The binder covered a largely hydrophobic surface near the C-terminal end of the target, a eukaryotic cell division cycle protein 23-like protein. This surface consisted of helical faces and a short connecting loop, with basic side chains among the nonpolar ones. All structures and binding effects described here were inferred by computation, and none was observed experimentally.

Target sequence: MAHLAHKAVQINKYRPETCCVIGNYYSIRGEHQKAILYFQRALKLNPKYLSAWTLMGHEFMELKNTNAAIQSYRQAVEVNRRDFRAWYGLGQAYEIIKMPFYGLHYYKIATQLRPYDSRMLLLLVKHMRNSIKSLMQ

Starting binder sequence: DDKKDKKDKKDKKNDEIQKALIALLEALITVLIIRIRRNGDGGDGDDIVKYKKLLKIAIKMLKKLKSKKFSPESQKKVAKKIAEMLDIVD

The predicted pose of the binder on its target:
């Protein structure tokens, strides 16, 4: 992995693809701030490089910077409204900030794009039921 | 004043529970639709019949919840029914 990332820099450091390869390398190592730096460079080169927005959102979630993650995921769905990973990310982020109804809306969109995988939505439904049960007491 | 504050808090709590039950039921309906679609593509016919039956019940419950405010007792009955449907779906 390290030699592949080094090789990619030597080939063409001015391409968004190269920046994302390097960003993914740092992400795997758990160096999330460095990963974000390279995903940001990819987006400077091509602001519509979809995977970079979604990947940056994931890194902000690992750093527990939920607001920055939301902003990144919103940009990802602006570029491609069919990016189910960004919609799931929005759902997870809104759960963390205690706004589950917004999270539910985003999870519905994601599961409609991936209709054979309802497990995430079912888990949210179970969580909401438990929250309602507590509210009723 | 004390009675008014107590009634206002109870009414606000009931409204919150009503909205939450609507959202929960909408999410359950979405799960059921996804599973009916998957099973219709090549799944077990018994599962499709089960999910379609639950879907009809869930849609009927949702229409009632959207048409009027439920009492706390009625809200508990709805929550219990949703829990039963979740056990079947799970």
């Amino acid at each position: 992995m390290a030699h592949l990332a080094h090789k990619a820099v030597q080939i063409n450091k001015y391409r968004p693809e190269t920046c994302c390869v390097i960003g993914n390398y740092y992400s795997i190592r758990g160096e999330h701030q460095k990963a974000i730096l390279y995903f940001q460079r990819a987006l400077k080169l091509n602001p519509k490089y979809l995977s970079a927005w979604t990947l940056m959102g994931h890194e902000f979630m690992e750093l527990k910077n939920t607001n920055a993650a939301i902003q990144s995921y919103r940009q990802a769905v602006e570029v491609n409204r069919r990016d189910f990973r960004a919609w799931y990310g929005l759902g997870q982020a809104y759960e963390i900030i205690k706004m589950p109804f917004y999270g539910l809306h985003y999870y519905k969109i994601a599961t409609q794009l991936r209709p054979y995988d309802s497990r995430m939505l079912l888990l949210l439904v179970k969580h909401m039921r438990n929250s309602i049960k507590s509210l009723m007491q | 004043d004390d009675k008014k504050d107590k009634k206002d808090k109870k009414d606000k709590k009931n409204d919150e529970i009503q909205k939450a039950l609507i959202a929960l039921l909408e999410a359950l309906i979405t799960v059921l639709i996804i599973r009916i679609r998957r099973n219709g593509d090549g799944g077990d016919g018994d599962d499709i019949v089960k999910y379609k039956k639950l879907l009809k019940i869930a849609i009927k419950m949702l229409k009632k919840l959207k048409s009027k405010k439920f009492s706390p007792e009625s809200q508990k009955k709805v929550a219990k029914k949703i829990a039963e449907m979740l056990d079947i779906v799970d």

The 90-residue minibinder laid helix 1 along the surface, from the target's Leu135 and Met136 at one end, past Met128 and Leu121, to Tyr116 at the other. Helix 3 lay alongside, touching the target's Val125, Arg129 and Met136. Each variant was made from the baseline, the best design up to that point, and compared with it.

## Variant 1: L21I, E26W and D41S

Predicted binding was unchanged by L21I, E26W and D41S together. Leu21 in binder helix 1 had packed against the target's Ile132 and Met136, and isoleucine kept only Ile132. Binder Glu26 had grazed the target's Lys108, whereas tryptophan found no stable partner. Position 41 made no lasting contact in either form. These changes apparently mattered little, and the starting design remained the baseline.

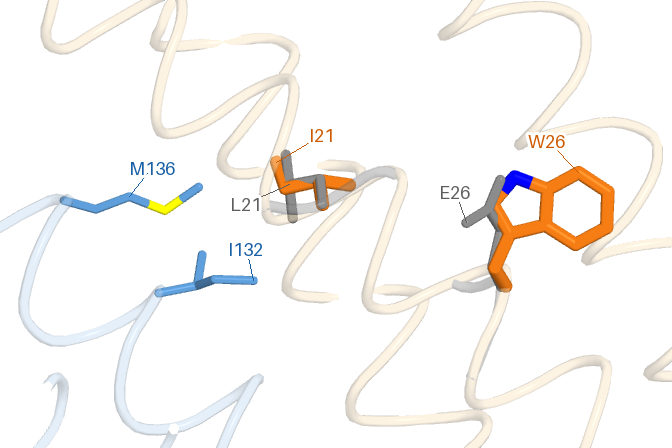
L21I and E26W near target Ile132 and Met136, with the old binder laid onto the new pose; old side chains are gray, new ones orange and target residues blue. These views use one predicted model apiece and draw its polar contacts as dashes; only those that persist from model to model count as bonds in the text.

## Variant 2: R38V

R38V scored level with the baseline. The binder's long Arg38 side chain had rested against Tyr116 in the target loop, which the shorter valine scarcely reached. Binder Val89 meanwhile gained a contact with target Leu122, possibly offsetting the loss. The mutation was not kept.

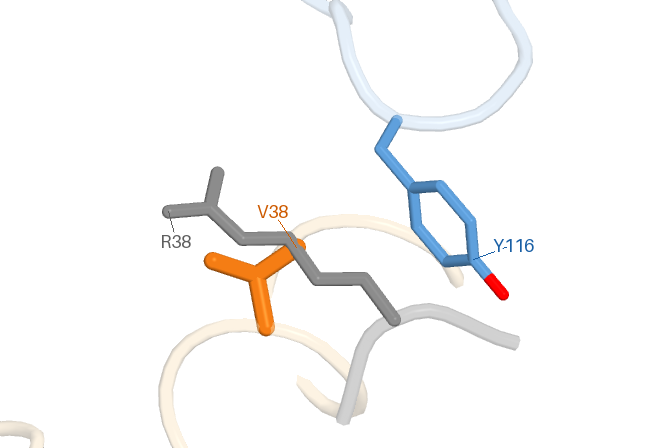
R38V beside target Tyr116.

## Variant 3: K13R, K19G and I36V

Combining K13R, K19G and I36V left computed binding where it was. Binder Lys13 had hydrogen-bonded to the backbone of the target's Leu135 and Gln137, and arginine, also a long cationic donor, preserved those bonds while losing the packing against Leu135. Positions 19 and 36 had no persistent partners before or after. Elsewhere, binder Leu21 lost target Met136 and binder Val89 gained target Leu122. The set was not retained.

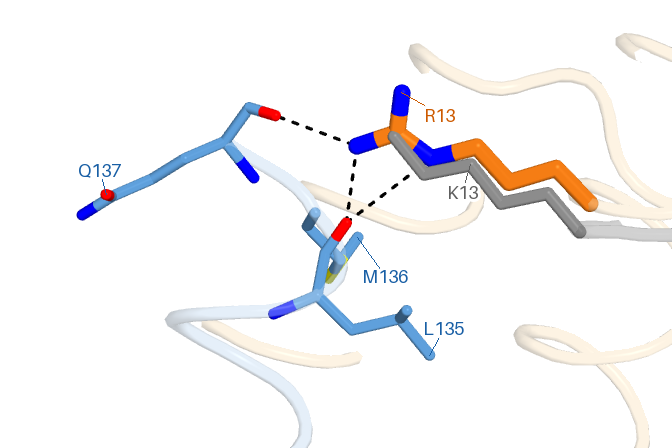
K13R with target Leu135, Met136 and Gln137.

## Variant 4: A79G

A79G was computed to be neutral. Removing the methyl group of Ala79, in binder helix 3, ended its contact with the target's Met136, and binder Lys13 also lost its hydrogen bond to target Gln137. Neither interaction seemed essential, and the baseline stood.

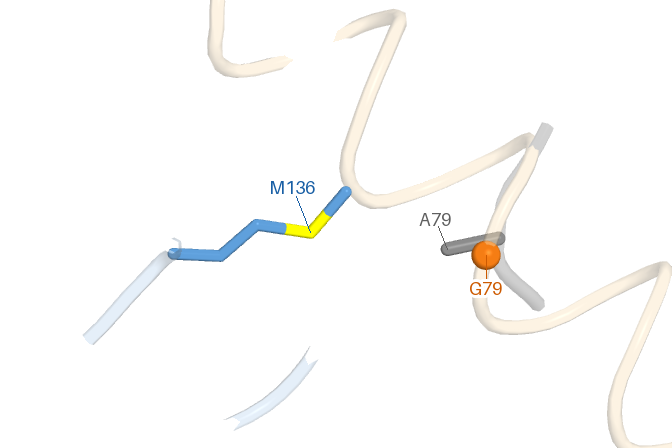
A79G near target Met136.

## Variant 5: L24W

With L24W, predicted binding was essentially unchanged. Binder Leu24 had sat among the target's Val125, Met128, Arg129 and Ile132. The bulkier indole kept Ile132 but otherwise faced Phe101, Leu104, Ser131 and Leu135, and the binder shifted. Binder Ala27 gained target Met128, and binder Val31 gained target Leu124 and Val125, while binder Lys13 lost its hydrogen bonds and Ile17 left target Met136. One set of contacts seemed to have been traded for an equivalent set, and leucine stayed.

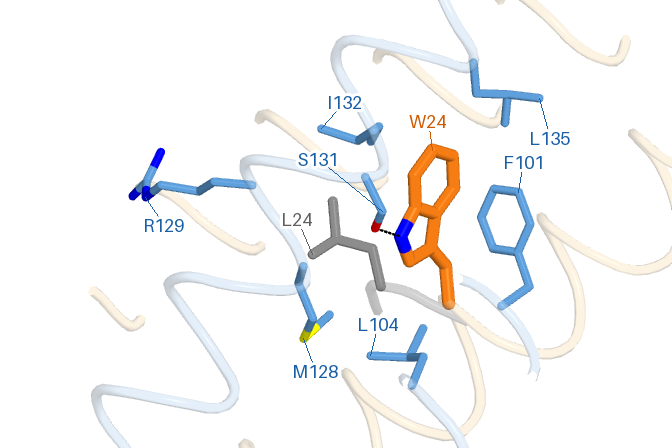
L24W with target Phe101, Leu104, Met128, Arg129, Ser131, Ile132 and Leu135.

## Variant 6: R35L

R35L scored far above the baseline. Arg35 in binder helix 1 had only brushed the target's Ser118 and Leu122, whereas leucine packed against Leu121. A nonpolar side chain probably suited this location because it could cover Leu121 without drawing a charge out of water.

The binder also moved. Its Ala20 and Leu21 now met target Leu135, and its Leu24 met target Leu104, although Lys13 lost its backbone hydrogen bonds and Ile17 lost target Met136. The large gain may therefore have reflected a better seating of the whole helix as well as the local contact. This variant became the baseline.

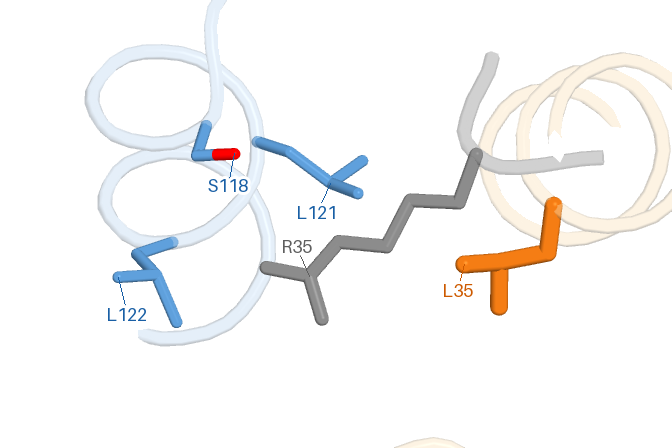
R35L with target Ser118, Leu121 and Leu122.

## Variant 7: G40E

Computed binding did not move with G40E. Neither glycine nor glutamate at this position in binder helix 1 engaged the target consistently, so the added charge presumably faced solvent. It was not carried forward.

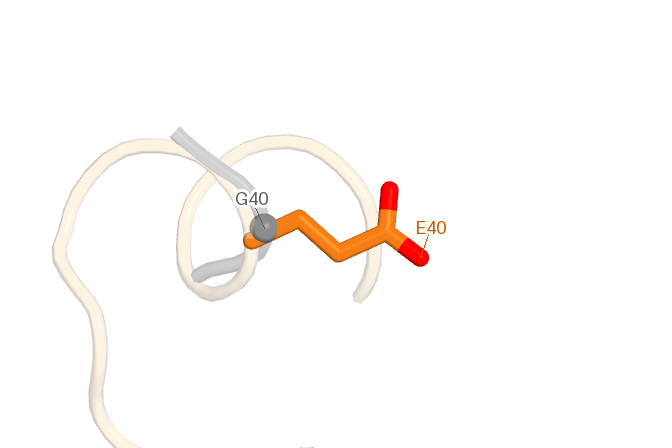
G40E, with no target residue close enough to be drawn.

## Variant 8: V31Y

V31Y scored about the same as the baseline. Binder Val31 had nestled against the target's Leu121, Leu124 and Val125, and tyrosine exchanged Leu124 for Met128. Binder Leu24 and Arg38 gained target Ser131 and Leu121, respectively, while binder Ala79 lost target Met136. The hydrophobic patch appeared to accept an aromatic ring without rewarding it, and valine was retained.

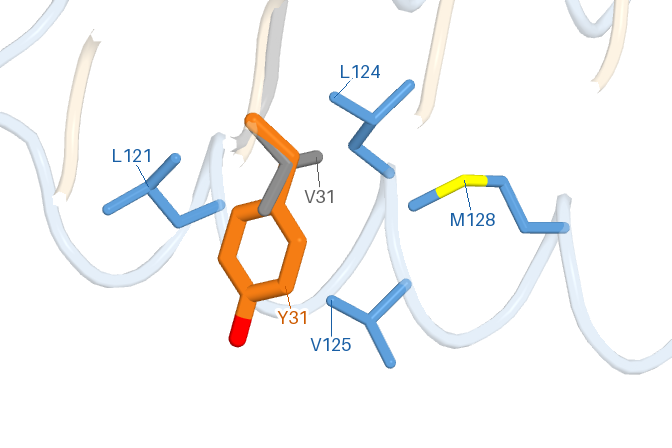
V31Y with target Leu121, Leu124, Val125 and Met128.

## Variant 9: L35M, I82R and A83L

Predicted binding was sharply reduced by L35M, I82R and A83L. In the baseline, binder Leu35 covered target Leu121, and Ile82 and Ala83 of binder helix 3 both lay against target Ile132. The variant could not be placed reliably, so its contacts were unknown. Putting a charged arginine against Ile132 was a plausible cause, but crowding by Leu83 or a poorer fit of Met35 could also have contributed. All three were discarded.

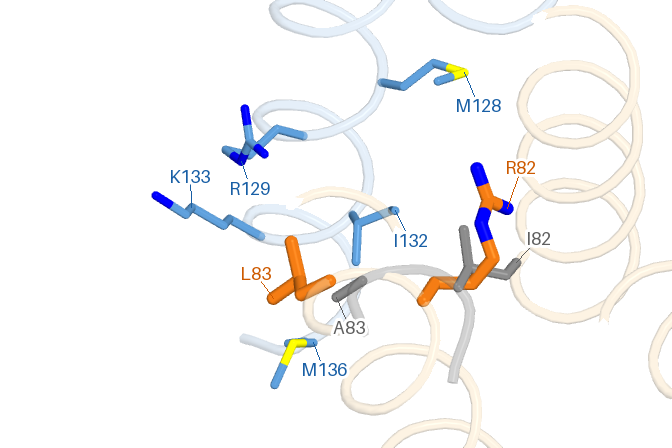
A83L and I82R with target Met128, Arg129, Ile132, Lys133 and Met136.

## Variant 10: A27W, T30Q and L86Y

A27W, T30Q and L86Y together were computed to be strongly unfavorable. Binder Ala27 had fitted against the target's Leu104 and Met128, Thr30 against its Lys108 and Gln112, and Leu86 against its Met128 and Arg129. No dependable binding arrangement emerged for the variant. Every mutation enlarged an interface side chain, and two introduced rings near Met128, so overcrowding was a reasonable explanation, though no single mutation could be blamed. The baseline was kept.

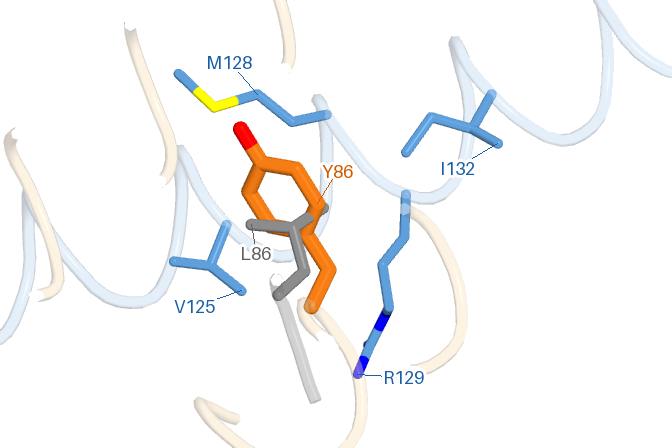
L86Y with target Val125, Met128, Arg129 and Ile132.

## Variant 11: A83N

A83N made no appreciable difference to predicted binding. Asparagine touched the target's Ile132 as alanine had, and binder Lys80 lost its contact with target Met136. Tolerance of a polar amide suggested that binder position 83 lay at the rim of the hydrophobic contact. Alanine remained.

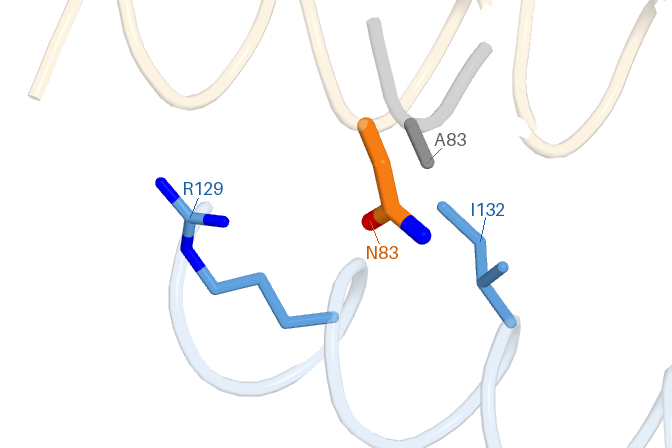
A83N with target Arg129 and Ile132.

## Variant 12: I48T

I48T was likewise computed to be neutral. The position lay in binder helix 2, where neither isoleucine nor the more polar threonine made a sustained contact with the target. The mutation was set aside.

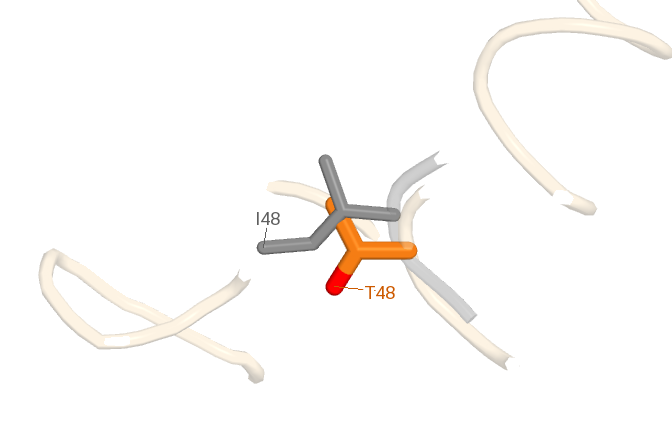
I48T, with no target residue within drawing range.

## Variant 13: I17V

Shortening a side chain with I17V left predicted binding unchanged. Valine at binder position 17 still reached the target's Leu135, suggesting that either branched hydrophobic residue sufficed. Binder Lys80 again lost target Met136 without evident cost. Isoleucine was kept.

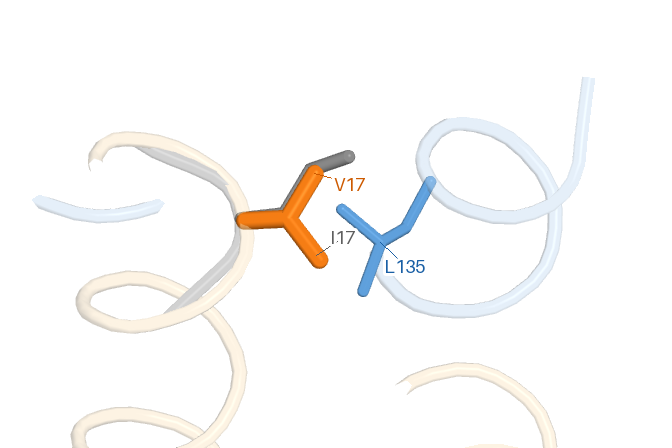
I17V against target Leu135.

## Variant 14: K13R, E16R and E73A

Computed binding went up with K13R, E16R and E73A. Binder Lys13 had lacked a stable partner since R35L, and arginine restored a hydrogen bond to the backbone of target Gln137. Positions 16 and 73 made no lasting contacts in either form, but their mutations removed negative charges and added a positive one. Binder Lys80 and Ala83 lost target Met136 and Ile132, respectively.

Arginine's reach may have helped in the shifted arrangement, whereas in variant 3 lysine had already been making the bond. The gain could not be assigned to one mutation, however, and all three entered the baseline.

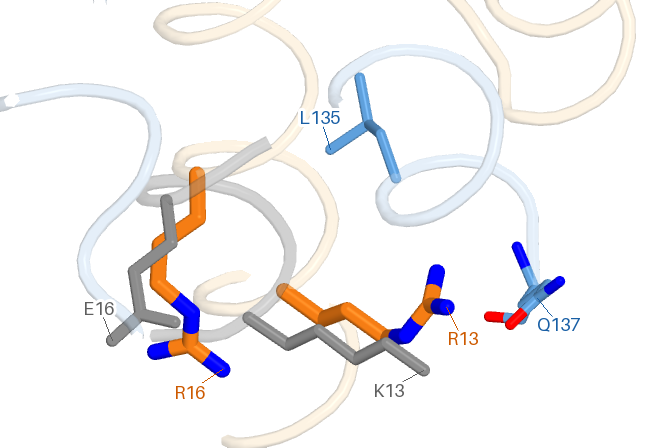
K13R and E16R with target Leu135 and Gln137.

## Variant 15: A27Y

A27Y scored below the baseline. Tyrosine at binder position 27 kept alanine's contacts with the target's Leu104 and Met128, added His105 and Lys108, and hydrogen-bonded to the His105 backbone. Elsewhere, binder Leu24 lost target Leu104, Ile34 lost target Thr111, and Asp41 lost a hydrogen bond to target Tyr116. The ring probably propped helix 1 away from the surface, an interpretation consistent with the result for the variant containing A27W. Alanine stayed.

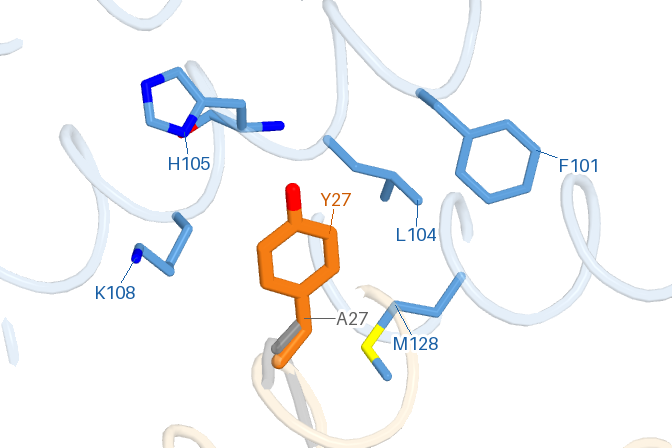
A27Y with target Phe101, Leu104, His105, Lys108 and Met128.

## Variant 16: A20G

Predicted binding was improved by A20G. Binder Ala20 had packed against the target's Phe101 and Leu135, which glycine only skimmed. Its neighbors gained, however: Ala23 met target Phe101, Ile17 regained target Met136, and Arg13 hydrogen-bonded to the Met136 backbone. Although glycine usually destabilizes helices, removing the methyl group seemed to let this one settle closer to the target. The variant became the baseline.

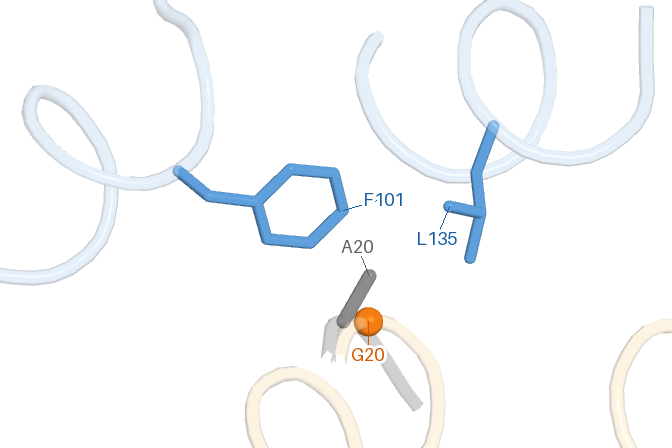
A20G beside target Phe101 and Leu135.

## Variant 17: D41L, A79W and D87Q

Computed binding went down with D41L, A79W and D87Q. Leucine at binder position 41 replaced a hydrogen bond to target Tyr116 with nonpolar contact, and neutral Gln87 gave up the aspartate's salt bridge to target Arg129. Trp79 kept target Met136 and added both packing and a backbone hydrogen bond with Ile132.

Despite some further new packing, binder Ile17 lost target Leu135, Arg38 lost its hydrogen bond to the target's Asp117 backbone, and Leu86 lost its backbone hydrogen bond to target Arg129. The missing polar interactions may have outweighed the gains, or the tryptophan may have displaced the binder. None of the mutations was kept.

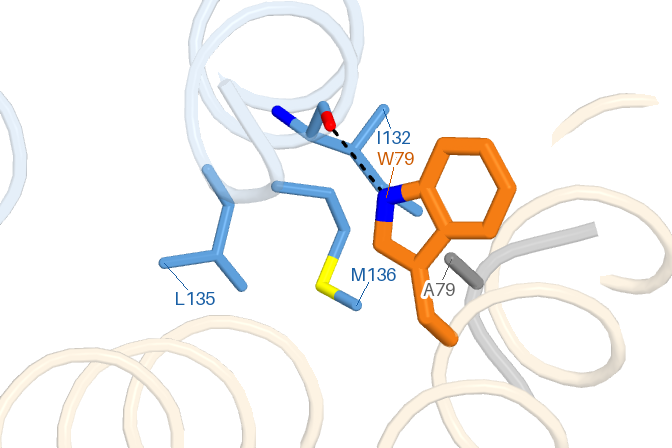
A79W with target Ile132, Leu135 and Met136.

## Variant 18: R13E, L28W and K76W

The combination of R13E, L28W and K76W was computed to be unfavorable. Glutamate at binder position 13 could not donate arginine's hydrogen bond to the target's Met136 backbone. The tryptophans at 28 and 76 turned glancing contacts with target Met128 and Met136, respectively, into firmer packing. Yet binder Ile17 left target Met136, and binder Arg38 and Asp41 lost hydrogen bonds to the target loop. Charge reversal, added bulk or both could have been responsible, and the baseline was retained.

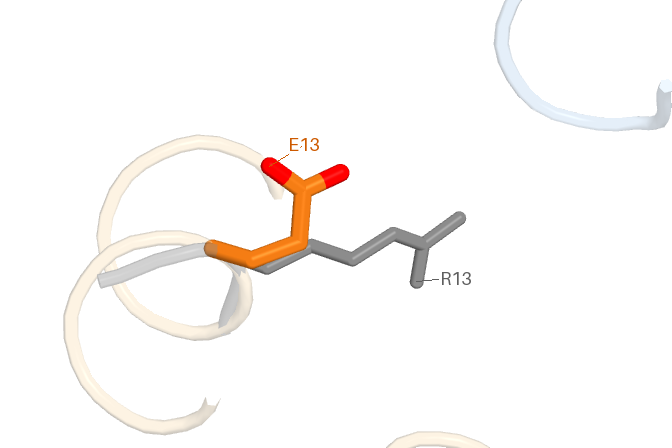
R13E, with the old binder laid onto the new pose and no target residue near enough to be drawn.

## The final design and the target's preferences

The best design was variant 16, carrying K13R, E16R, A20G, R35L and E73A. It scored far above the starting design, and its interface was predicted with confidence.

Final binder sequence: DDKKDKKDKKDKRNDRIQKGLIALLEALITVLIILIRRNGDGGDGDDIVKYKKLLKIAIKMLKKLKSKKFSPASQKKVAKKIAEMLDIVD

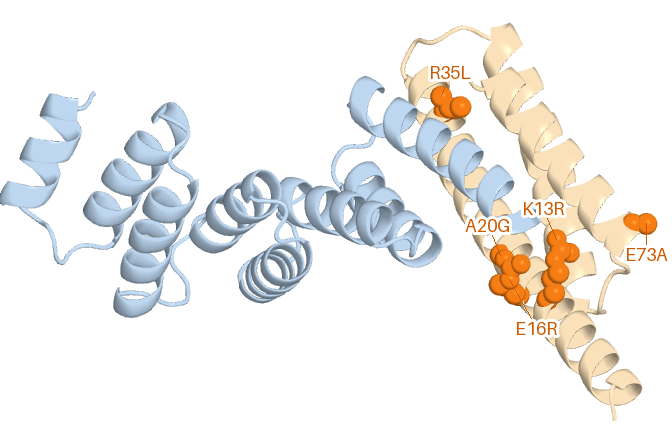
The whole final complex, with the target in pale blue, the binder in pale orange and side chains that differ from the start as orange spheres.

The predictions favored a continuous aliphatic face on binder helix 1. Ile17 and Leu21 covered the target's Leu135, Leu24 lay among its Phe101, Leu104, Met128 and Ile132, Val31 met its Leu121, Leu124 and Val125, and Ile34 met its Thr111 and Pro115. The clearest preference was for leucine over arginine at binder position 35, against target Leu121. Helix 3 completed the nonpolar surface, with Ile82 against target Ile132 and Leu86 against target Met128. Where helix 1 passed close to the target, small residues were favored: glycine at 20 and alanine at 27.

Polar contacts bordered this core. Binder Arg13 bonded to the backbone at the target's C-terminal end, Arg38 and Asp41 bonded to its loop from Pro115 to Asp117, and Asp87 and Asp90 paired with its Arg129. The predictions favored keeping donors and acids in these places, although the evidence came from combined mutations and Arg38 had been dispensable in the starting design.

The predictions argued against a large ring at binder position 27 and, less certainly, against a charge at 82 or several enlarged interface residues at once. Aromatic residues at 24 and 31 were tolerated but brought no computed benefit. Overall, the modelled target favored side chains that let the whole binder sit close over those that merely added local contacts.